Scientist: An exposed phenylalanine sits amid the greasy residues of this site on our target, a viral restriction endonuclease.

The target sequence is: MKTCSRCKLGKPSEDFAKRSKNKDGLDYYCKECNRQTAKAWREDNKDKANAASNKSRSKLHWSVKLFRGSRSSADNRGLEHSITVEDILSLWAAQEGKCYWLGVPLSEDELPDRHPLKPSIDRLDNSKGYIKDNVVITSTFANLGRSNTTVEDFREFLIILGQQEKIYGNSSTNSSTSTK

The starting binder, a two-helix miniprotein of 70 residues, is: SKEEKKAKKLKLLARAKKFLKNQSNYLERMEEYSDDDDDDEKEIIEKLRKILKKMQKRAKKAEKKFEKER

Modelled complex:
């Protein structure tokens, strides 16, 4: 039994999400309180989001948001940035609107920060900038999970987990037709 | 070397297990915030959960394989 810090009711531990940062590994708030908070947030932002969504979508397409985020990140980190909105749209089309790492469909709609299906730009080589051959579109879920892992290590552990489509796993095929 | 390759695989397996734990906790928290009325969102999040379960099974298989090779 654990007492929820919001509703103050004693509840079974299964009513609390796991949170490894906490002493007991459980969230301070029960799942029901978290659902009510999220529902209230959605209702408070529904009318605002609908009106802002119409303006934002007519002004800031999701690809422009990704572009701006990548430029801001590059500026903050001192990285090269040469990708364009057109490059991002081409990646989206080539990836069929799916996460590069996990292959799940991504949302073009405005989503809260850290929503797992929110699109994100990921750099394949973290020592390079946002350049055409070094970027892919991912889910926020995969991007946060990869963190600072090198692309080689991340591909290899995805291969162990059986998730990565053929970007890396069939490299054993060798063409000996190369010339000097 | 074979020993370096094996050590790298064990290290990657440990990181994969940590990734799976972290991502399972992430989805559990986000399920609490999801819109119950958005059936498309719920379906895609369930696909993510199924992907994690599949990965967990394969991590267990890889762990057993590495233990047999010791």
């Amino acid at each position: 039994m654990k007492t929820c810090s919001r509703c103050k009711l004693g509840k079974p531990s299964e009513d609390f999400a796991k949170r490894s940062k906490n002493k007991d590994g459980l969230d301070y708030y029960c799942k029901e309180c978290n659902r009510q908070t999220a529902k209230a947030w959605r209702e408070d932002n529904k009318d605002k989001a609908n009106a802002a969504s119409n303006k934002s979508r007519s002004k800031l397409h999701w690809s422009v948001k990704l572009f701006r985020g990548s430029r801001s990140s590059a500026d903050n980190r001192g990285l090269e940035h040469s990708i364009t909105v057109e490059d991002i749209l081409s990646l989206w089309a080539a990836q069929e609107g799916k996460c590069y790492w996990l292959g799940v469909p991504l949302s073009e709609d405005e989503l809260p920060d850290r929503h797992p299906l929110k699109p994100s730009i990921d750099r394949l080589d973290n020592s390079k900038g946002y350049i055409k051959d070094n970027v892919v579109i991912t889910s926020t879920f995969a991007n946060l999970g990869r963190s600072n892992t090198t692309v080689e290590d991340f591909r290899e552990f995805l291969i162990i987990l059986g998730q990565q489509e053929k970007i890396y796993g069939n490299s054993s095929t060798n063409s000996s037709t190369s010339t000097k | 070397s074979k020993e370096e390759k094996k050590a790298k695989k064990l290290k990657l397996l440990a990181r994969a297990k940590k990734f799976l734990k972290n991502q399972s906790n992430y989805l559990e928290r986000m399920e609490e915030y999801s819109d119950d009325d958005d059936d498309d969102e719920k379906e895609i999040i369930e696909k993510l959960r199924k992907i994690l379960k599949k990965m967990q099974k394969r991590a267990k298989k890889a762990e057993k394989k590495f233990e047999k090779e010791r």

How do they meet?

Colleague: That residue is target Phe141, and both binder helices lean on it. To one side lie the target's Pro116 and Leu117; to the other, its Phe157 and Leu161, bordered by acidic Asp153 and Glu156. All structures here, and all verdicts on whether binding rises, falls or holds, are computed rather than measured.

Scientist: Each design is compared with the best so far, the baseline. What comes of Arg29→Phe with Tyr33→His, in the binder's first helix?

Colleague: It is a poorer predicted binder. Arg29 forms a salt bridge with target Asp27, which phenylalanine cannot do, and Tyr33 has a backbone hydrogen bond with target Arg42. The variant cannot be placed reliably, so its contacts are unknown.

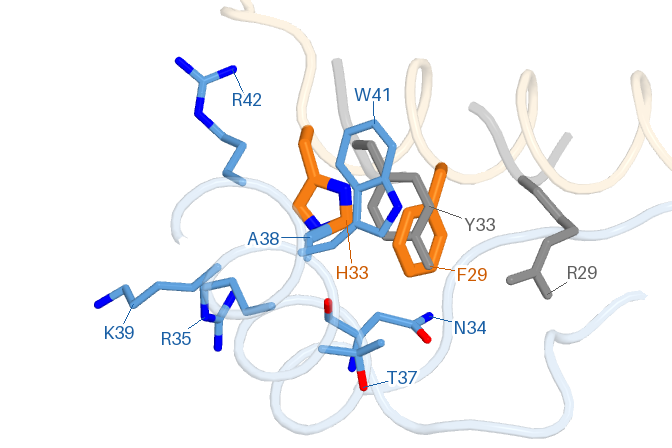
Tyr33→His and Arg29→Phe, with old side chains gray, new ones orange, and target residues including Asn34, Trp41 and Arg42 blue. The close-ups each come from a single predicted structure, whose polar contacts are dashed; the text follows the consensus of the predictions, so the two can differ.

Scientist: And Leu12→Tyr with Ala16→Glu, earlier in that helix?

Colleague: Also a poorer predicted binder, with no dependable pose. Both original residues touch target Phe157, and Ala16 also meets target Leu161. Glutamate probably brings charge onto that oily surface, though the bulkier tyrosine may contribute.

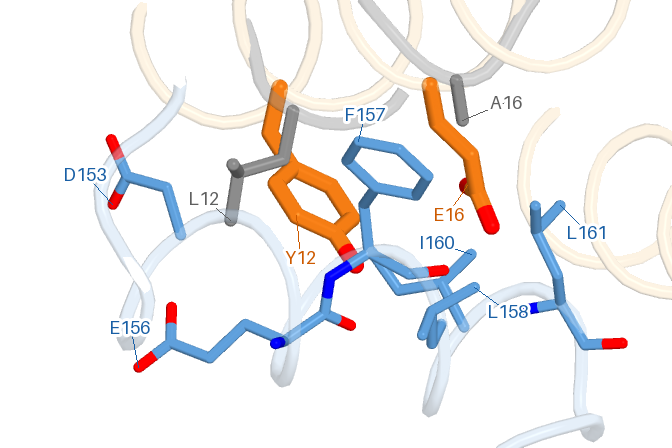
Leu12→Tyr and Ala16→Glu beside target Asp153, Phe157 and Leu161.

Scientist: What about Lys8→Arg and Ser34→Ile, at opposite ends of the first helix?

Colleague: That design is a far better predicted binder and becomes the baseline. Lysine pairs with target Glu156 alone, whereas arginine's broad charged group bridges both Glu156 and Asp153. Position 34 trades a backbone hydrogen bond with target Arg42 for packing against target His115. Binder Ile45 also gains contact with target Pro116. Either replacement could be responsible.

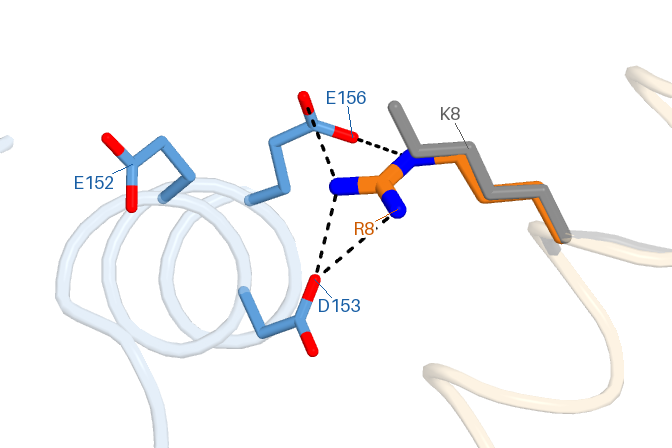
Lys8→Arg with target Glu152, Asp153 and Glu156.

Scientist: How does Glu28→Gln in the first helix fare with Met55→Glu in the second?

Colleague: The pair makes a far poorer predicted binder, whose placement is uncertain. Glu28 has no consistent partner in the baseline, but Met55 rests on target Leu161 and Gln163. I suspect the cost lies in swapping a flexible nonpolar chain for a carboxylate that prefers water.

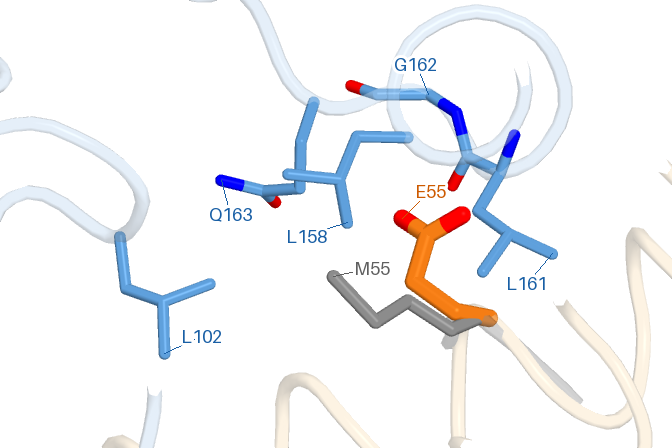
Met55→Glu near target Leu161, Gly162 and Gln163.

Scientist: Suppose the first helix takes Arg15→Asn and Tyr26→Val.

Colleague: Then it is a much poorer predicted binder. Asn15 still touches target Phe157 but loses arginine's salt bridge to target Asp153. Val26 keeps the target's Phe141 and Leu144, yet gives up tyrosine's contact with its Pro116 and hydrogen bond to its Arg114 backbone. Both losses plausibly matter.

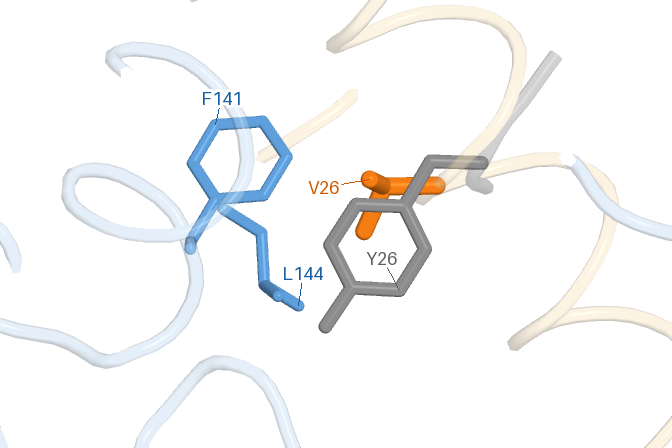
Tyr26→Val with target Phe141 and Leu144.

Scientist: What of Tyr26→Asp together with Ile34→Gln?

Colleague: A far poorer predicted binder again, this time without a trustworthy pose. Aspartate would put a short, charged group where the ring covers target Pro116, Phe141 and Leu144, while glutamine replaces the nonpolar partner of target His115. Lost hydrophobic packing is the likely explanation.

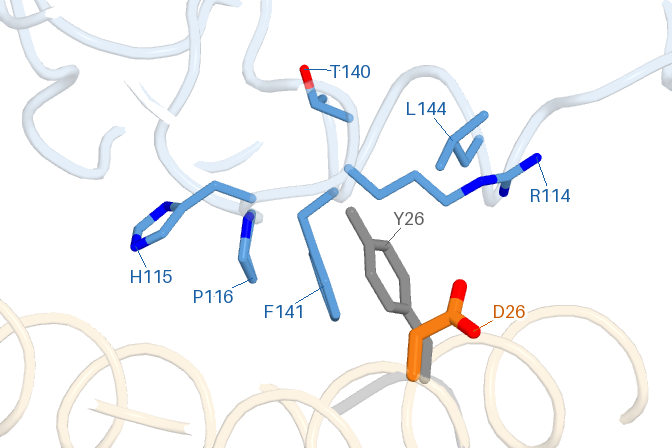
Tyr26→Asp among target Arg114, Pro116, Phe141 and Leu144.

Scientist: And Leu20→Arg with Leu52→Val, one in each helix?

Colleague: This is a poorer predicted binder. Leu20 lies against target Leu161, whereas arginine finds no lasting partner. Leu52 sits on target Phe141, which the shorter valine only grazes. Both changes seem to thin the hydrophobic interface.

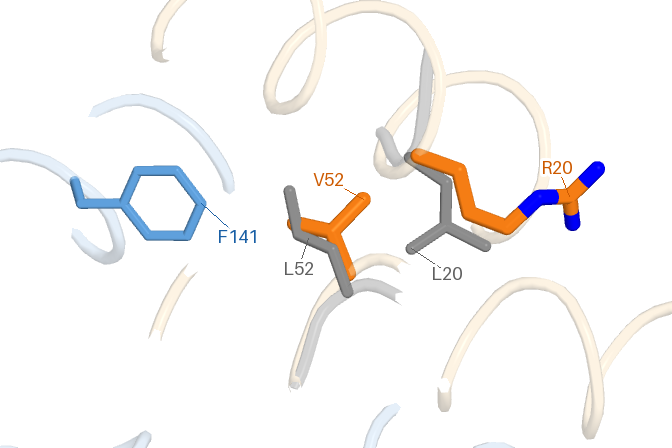
Leu52→Val and Leu20→Arg, shown with target Phe141.

Scientist: How about Tyr33→Met plus Ile44→Tyr, the latter early in the second helix?

Colleague: The result is a far poorer predicted binder, with no clear docking arrangement. Tyr33 only brushes the target in the baseline, while Ile44 nestles against target Pro105 and Leu117. A large ring may not fit that spot, although the two effects cannot be separated.

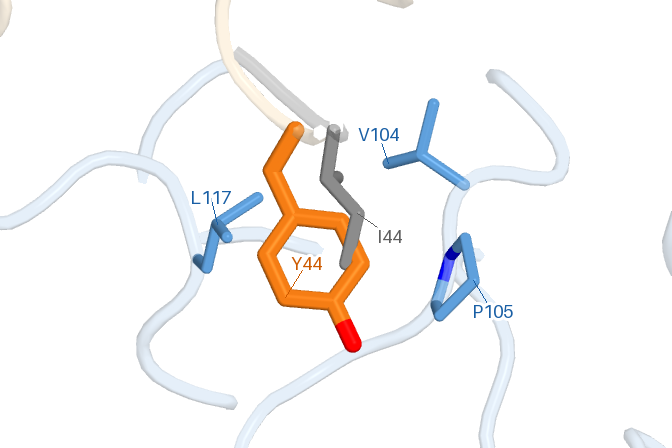
Ile44→Tyr beside target Val104, Pro105 and Leu117.

Scientist: What happens with Asp37→Gly in the binder's loop and Arg58→Lys in its second helix?

Colleague: We get a better predicted binder, and both replacements join the baseline. Lys58 touches target Leu161 and Gly162 just as arginine does, and neither residue at 37 holds a target contact, so their own contacts don't explain it. Nearby, binder Asp36 gains a salt bridge with target Arg42, and binder Met30 meets target His115. Perhaps glycine's flexibility lets the turn settle differently.

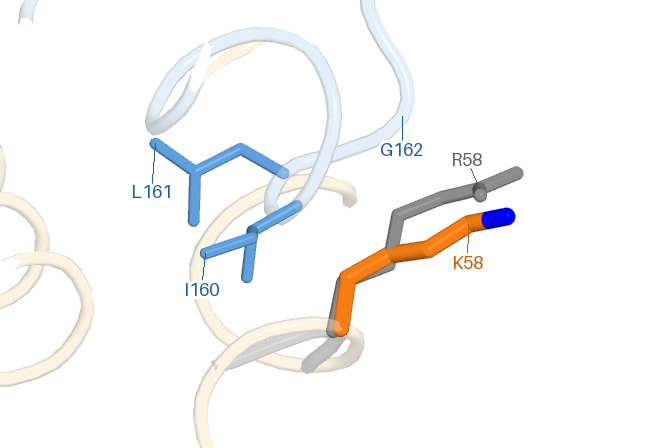
Arg58→Lys near target Ile160, Leu161 and Gly162.

Scientist: Take Ala16→Leu in the first helix and Leu48→Ala in the second.

Colleague: That gives a far poorer predicted binder that cannot be positioned with confidence. Leucine may crowd the space where Ala16 meets target Phe157 and Leu161. Meanwhile, alanine is probably too short to replace Leu48 against target Val104 and Phe141.

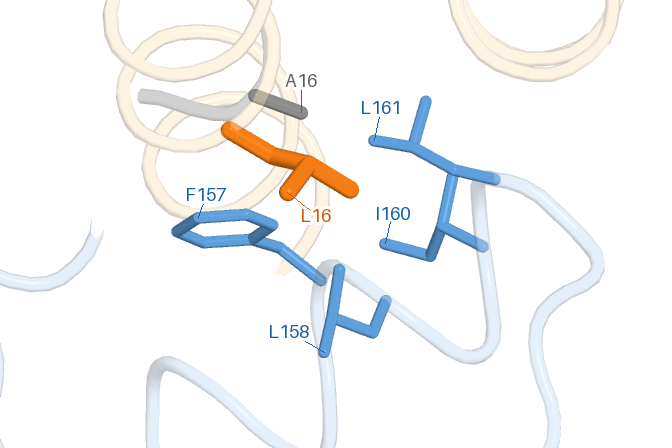
Ala16→Leu with target Phe157, Ile160 and Leu161.

Scientist: What do Tyr33→Lys and Ile44→Leu do?

Colleague: They make a poorer predicted binder, and the pose shifts. Tyr33 now rests on target Pro112, a contact lysine loses. Leu44 keeps target Leu117 but lets go of target Pro105. Leucine and isoleucine are the same size, so branching may matter here.

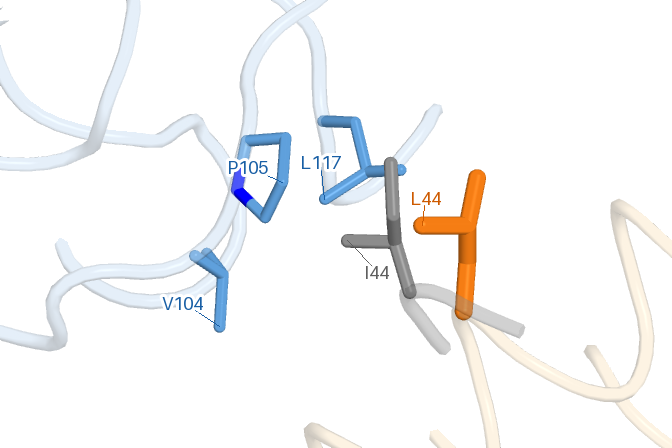
Ile44→Leu alongside target Val104, Pro105 and Leu117.

Scientist: And Leu48→Met with Ala62→Pro, both in the second helix?

Colleague: This design is a much poorer predicted binder, lacking a reliable pose. Ala62 only skims target Ile160, but proline has no backbone amide hydrogen and may disrupt the helix. Methionine could also fit target Val104 and Phe141 less neatly than Leu48.

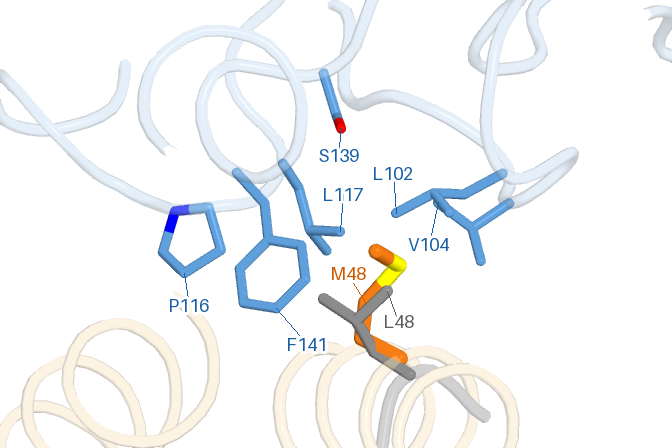
Leu48→Met among target Val104, Leu117 and Phe141.

Scientist: What if Tyr33→Lys comes with Glu41→Ala, near the start of the second helix?

Colleague: It is a poorer predicted binder. Alanine removes a negative charge close to target Asp109, which ought to ease repulsion. However, position 33 again loses target Pro112, and binder Tyr26 and Met30 stop packing against target Arg114. Both designs with Lys33 fall behind, which casts suspicion on it without isolating it.

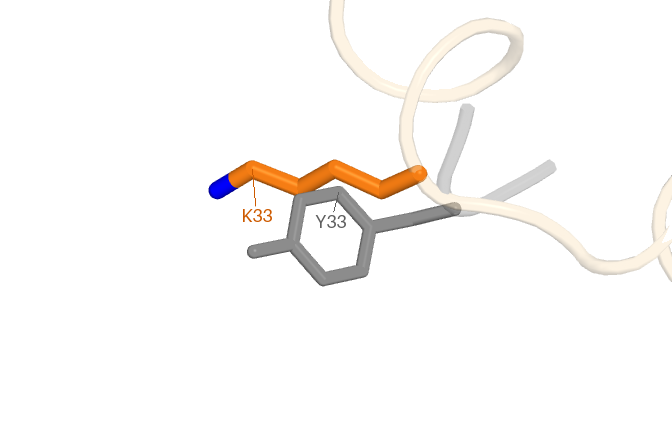
Tyr33→Lys, with no target residue near enough to be drawn.

Scientist: How do Ile45→Arg and Leu48→Trp fare, a turn apart in the second helix?

Colleague: Together they yield a far poorer predicted binder, its placement unresolved. Ile45 covers target Pro116 and Leu117, next to Leu48 on target Val104 and Phe141. A charge and a bulky double ring probably both sit badly in that nonpolar patch.

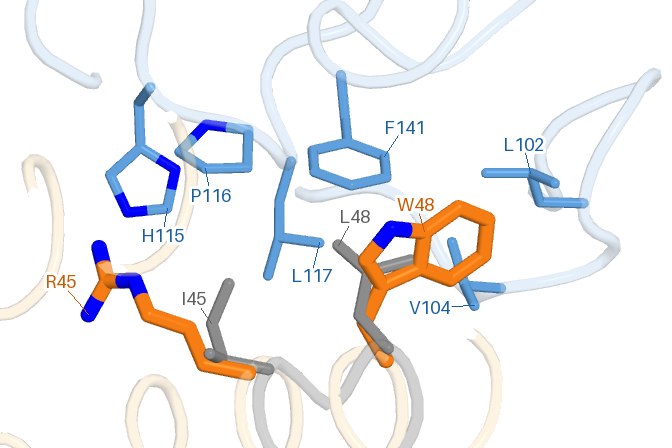
Leu48→Trp and Ile45→Arg with target Val104, Pro116, Leu117 and Phe141.

Scientist: What about Arg15→Leu in the first helix and Asp40→Leu in the second?

Colleague: That is a better predicted binder and the new baseline. Leu15 gives up the salt bridge to target Asp153 but packs against that residue and target Phe157, while binder Lys11 takes up the charge pairing. Position 40 has no stable target contact either way. So arginine at 15 appears dispensable; the earlier Asn15 design may have suffered from asparagine's polarity, or from losing Tyr26.

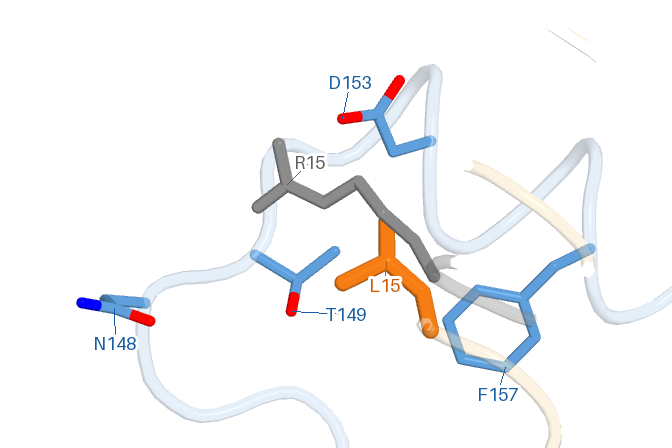
Arg15→Leu beside target Thr149, Asp153 and Phe157.

Scientist: And Phe19→Gln, midway along the first helix, with Ile45→Leu?

Colleague: A far poorer predicted binder results, with no credible pose. Phe19 lies against target Gly145, Phe154 and Phe157, a largely aromatic surface that polar glutamine is unlikely to suit. Leucine may also alter the fit of position 45 on target Pro116 and Leu117.

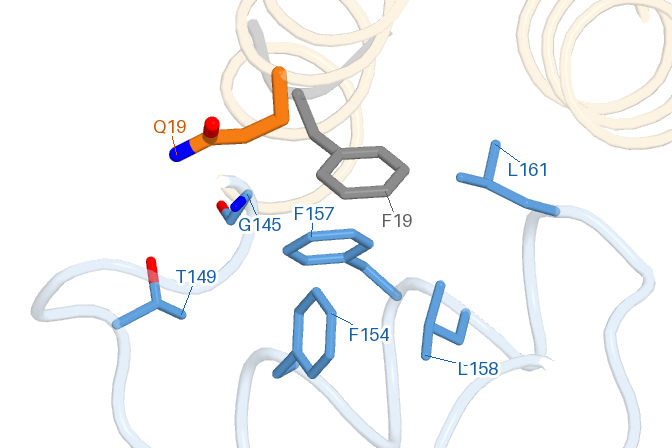
Phe19→Gln among target Gly145, Phe154 and Phe157.

Scientist: Which design comes out best overall?

Colleague: The one carrying Lys8→Arg, Arg15→Leu, Ser34→Ile, Asp37→Gly, Asp40→Leu and Arg58→Lys. It is a far better predicted binder than the start, with a confidently modelled interface.

Its sequence is: SKEEKKARKLKLLALAKKFLKNQSNYLERMEEYIDDGDDLEKEIIEKLRKILKKMQKKAKKAEKKFEKER

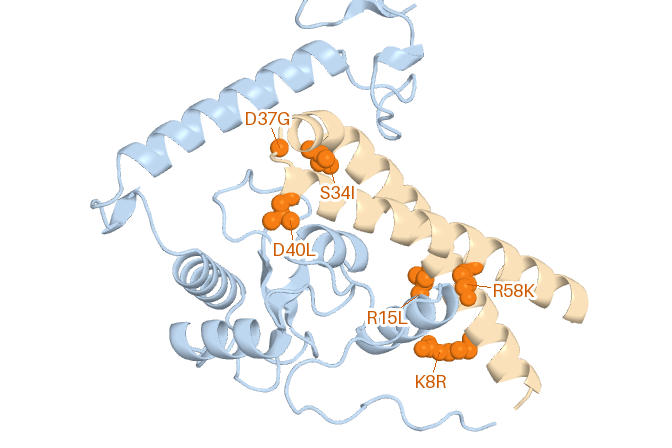
The whole final complex, with the target pale blue, the binder pale orange, and side chains that differ from the start as orange spheres.

Scientist: So what does this target want from a binder?

Colleague: The predictions favor a broad hydrophobic face across both helices, though paired replacements make each position's role an inference. Around target Phe141, that means binder Leu27, Leu48 and Leu52, plus Gln23 and Tyr26, which also hydrogen-bond to the target's backbone. The target's Pro105, Pro116 and Leu117 suit the branched binder residues Ile44 and Ile45. Along target Phe157 and Leu161, the favored binder has an aromatic ring at 19, a small alanine at 16, leucines at 12, 15 and 20, and methionine at 55.

Charge is favored at the edges, where binder Arg8 and Lys11 meet the acidic patch around target Asp153, and binder Asp36 and Glu41 meet target Arg42. The predictions argue against putting charged or polar groups in place of the hydrophobic ones, shortening the residues on target Phe141, adding bulk at binder positions 16, 44 or 48, and placing proline in the second helix.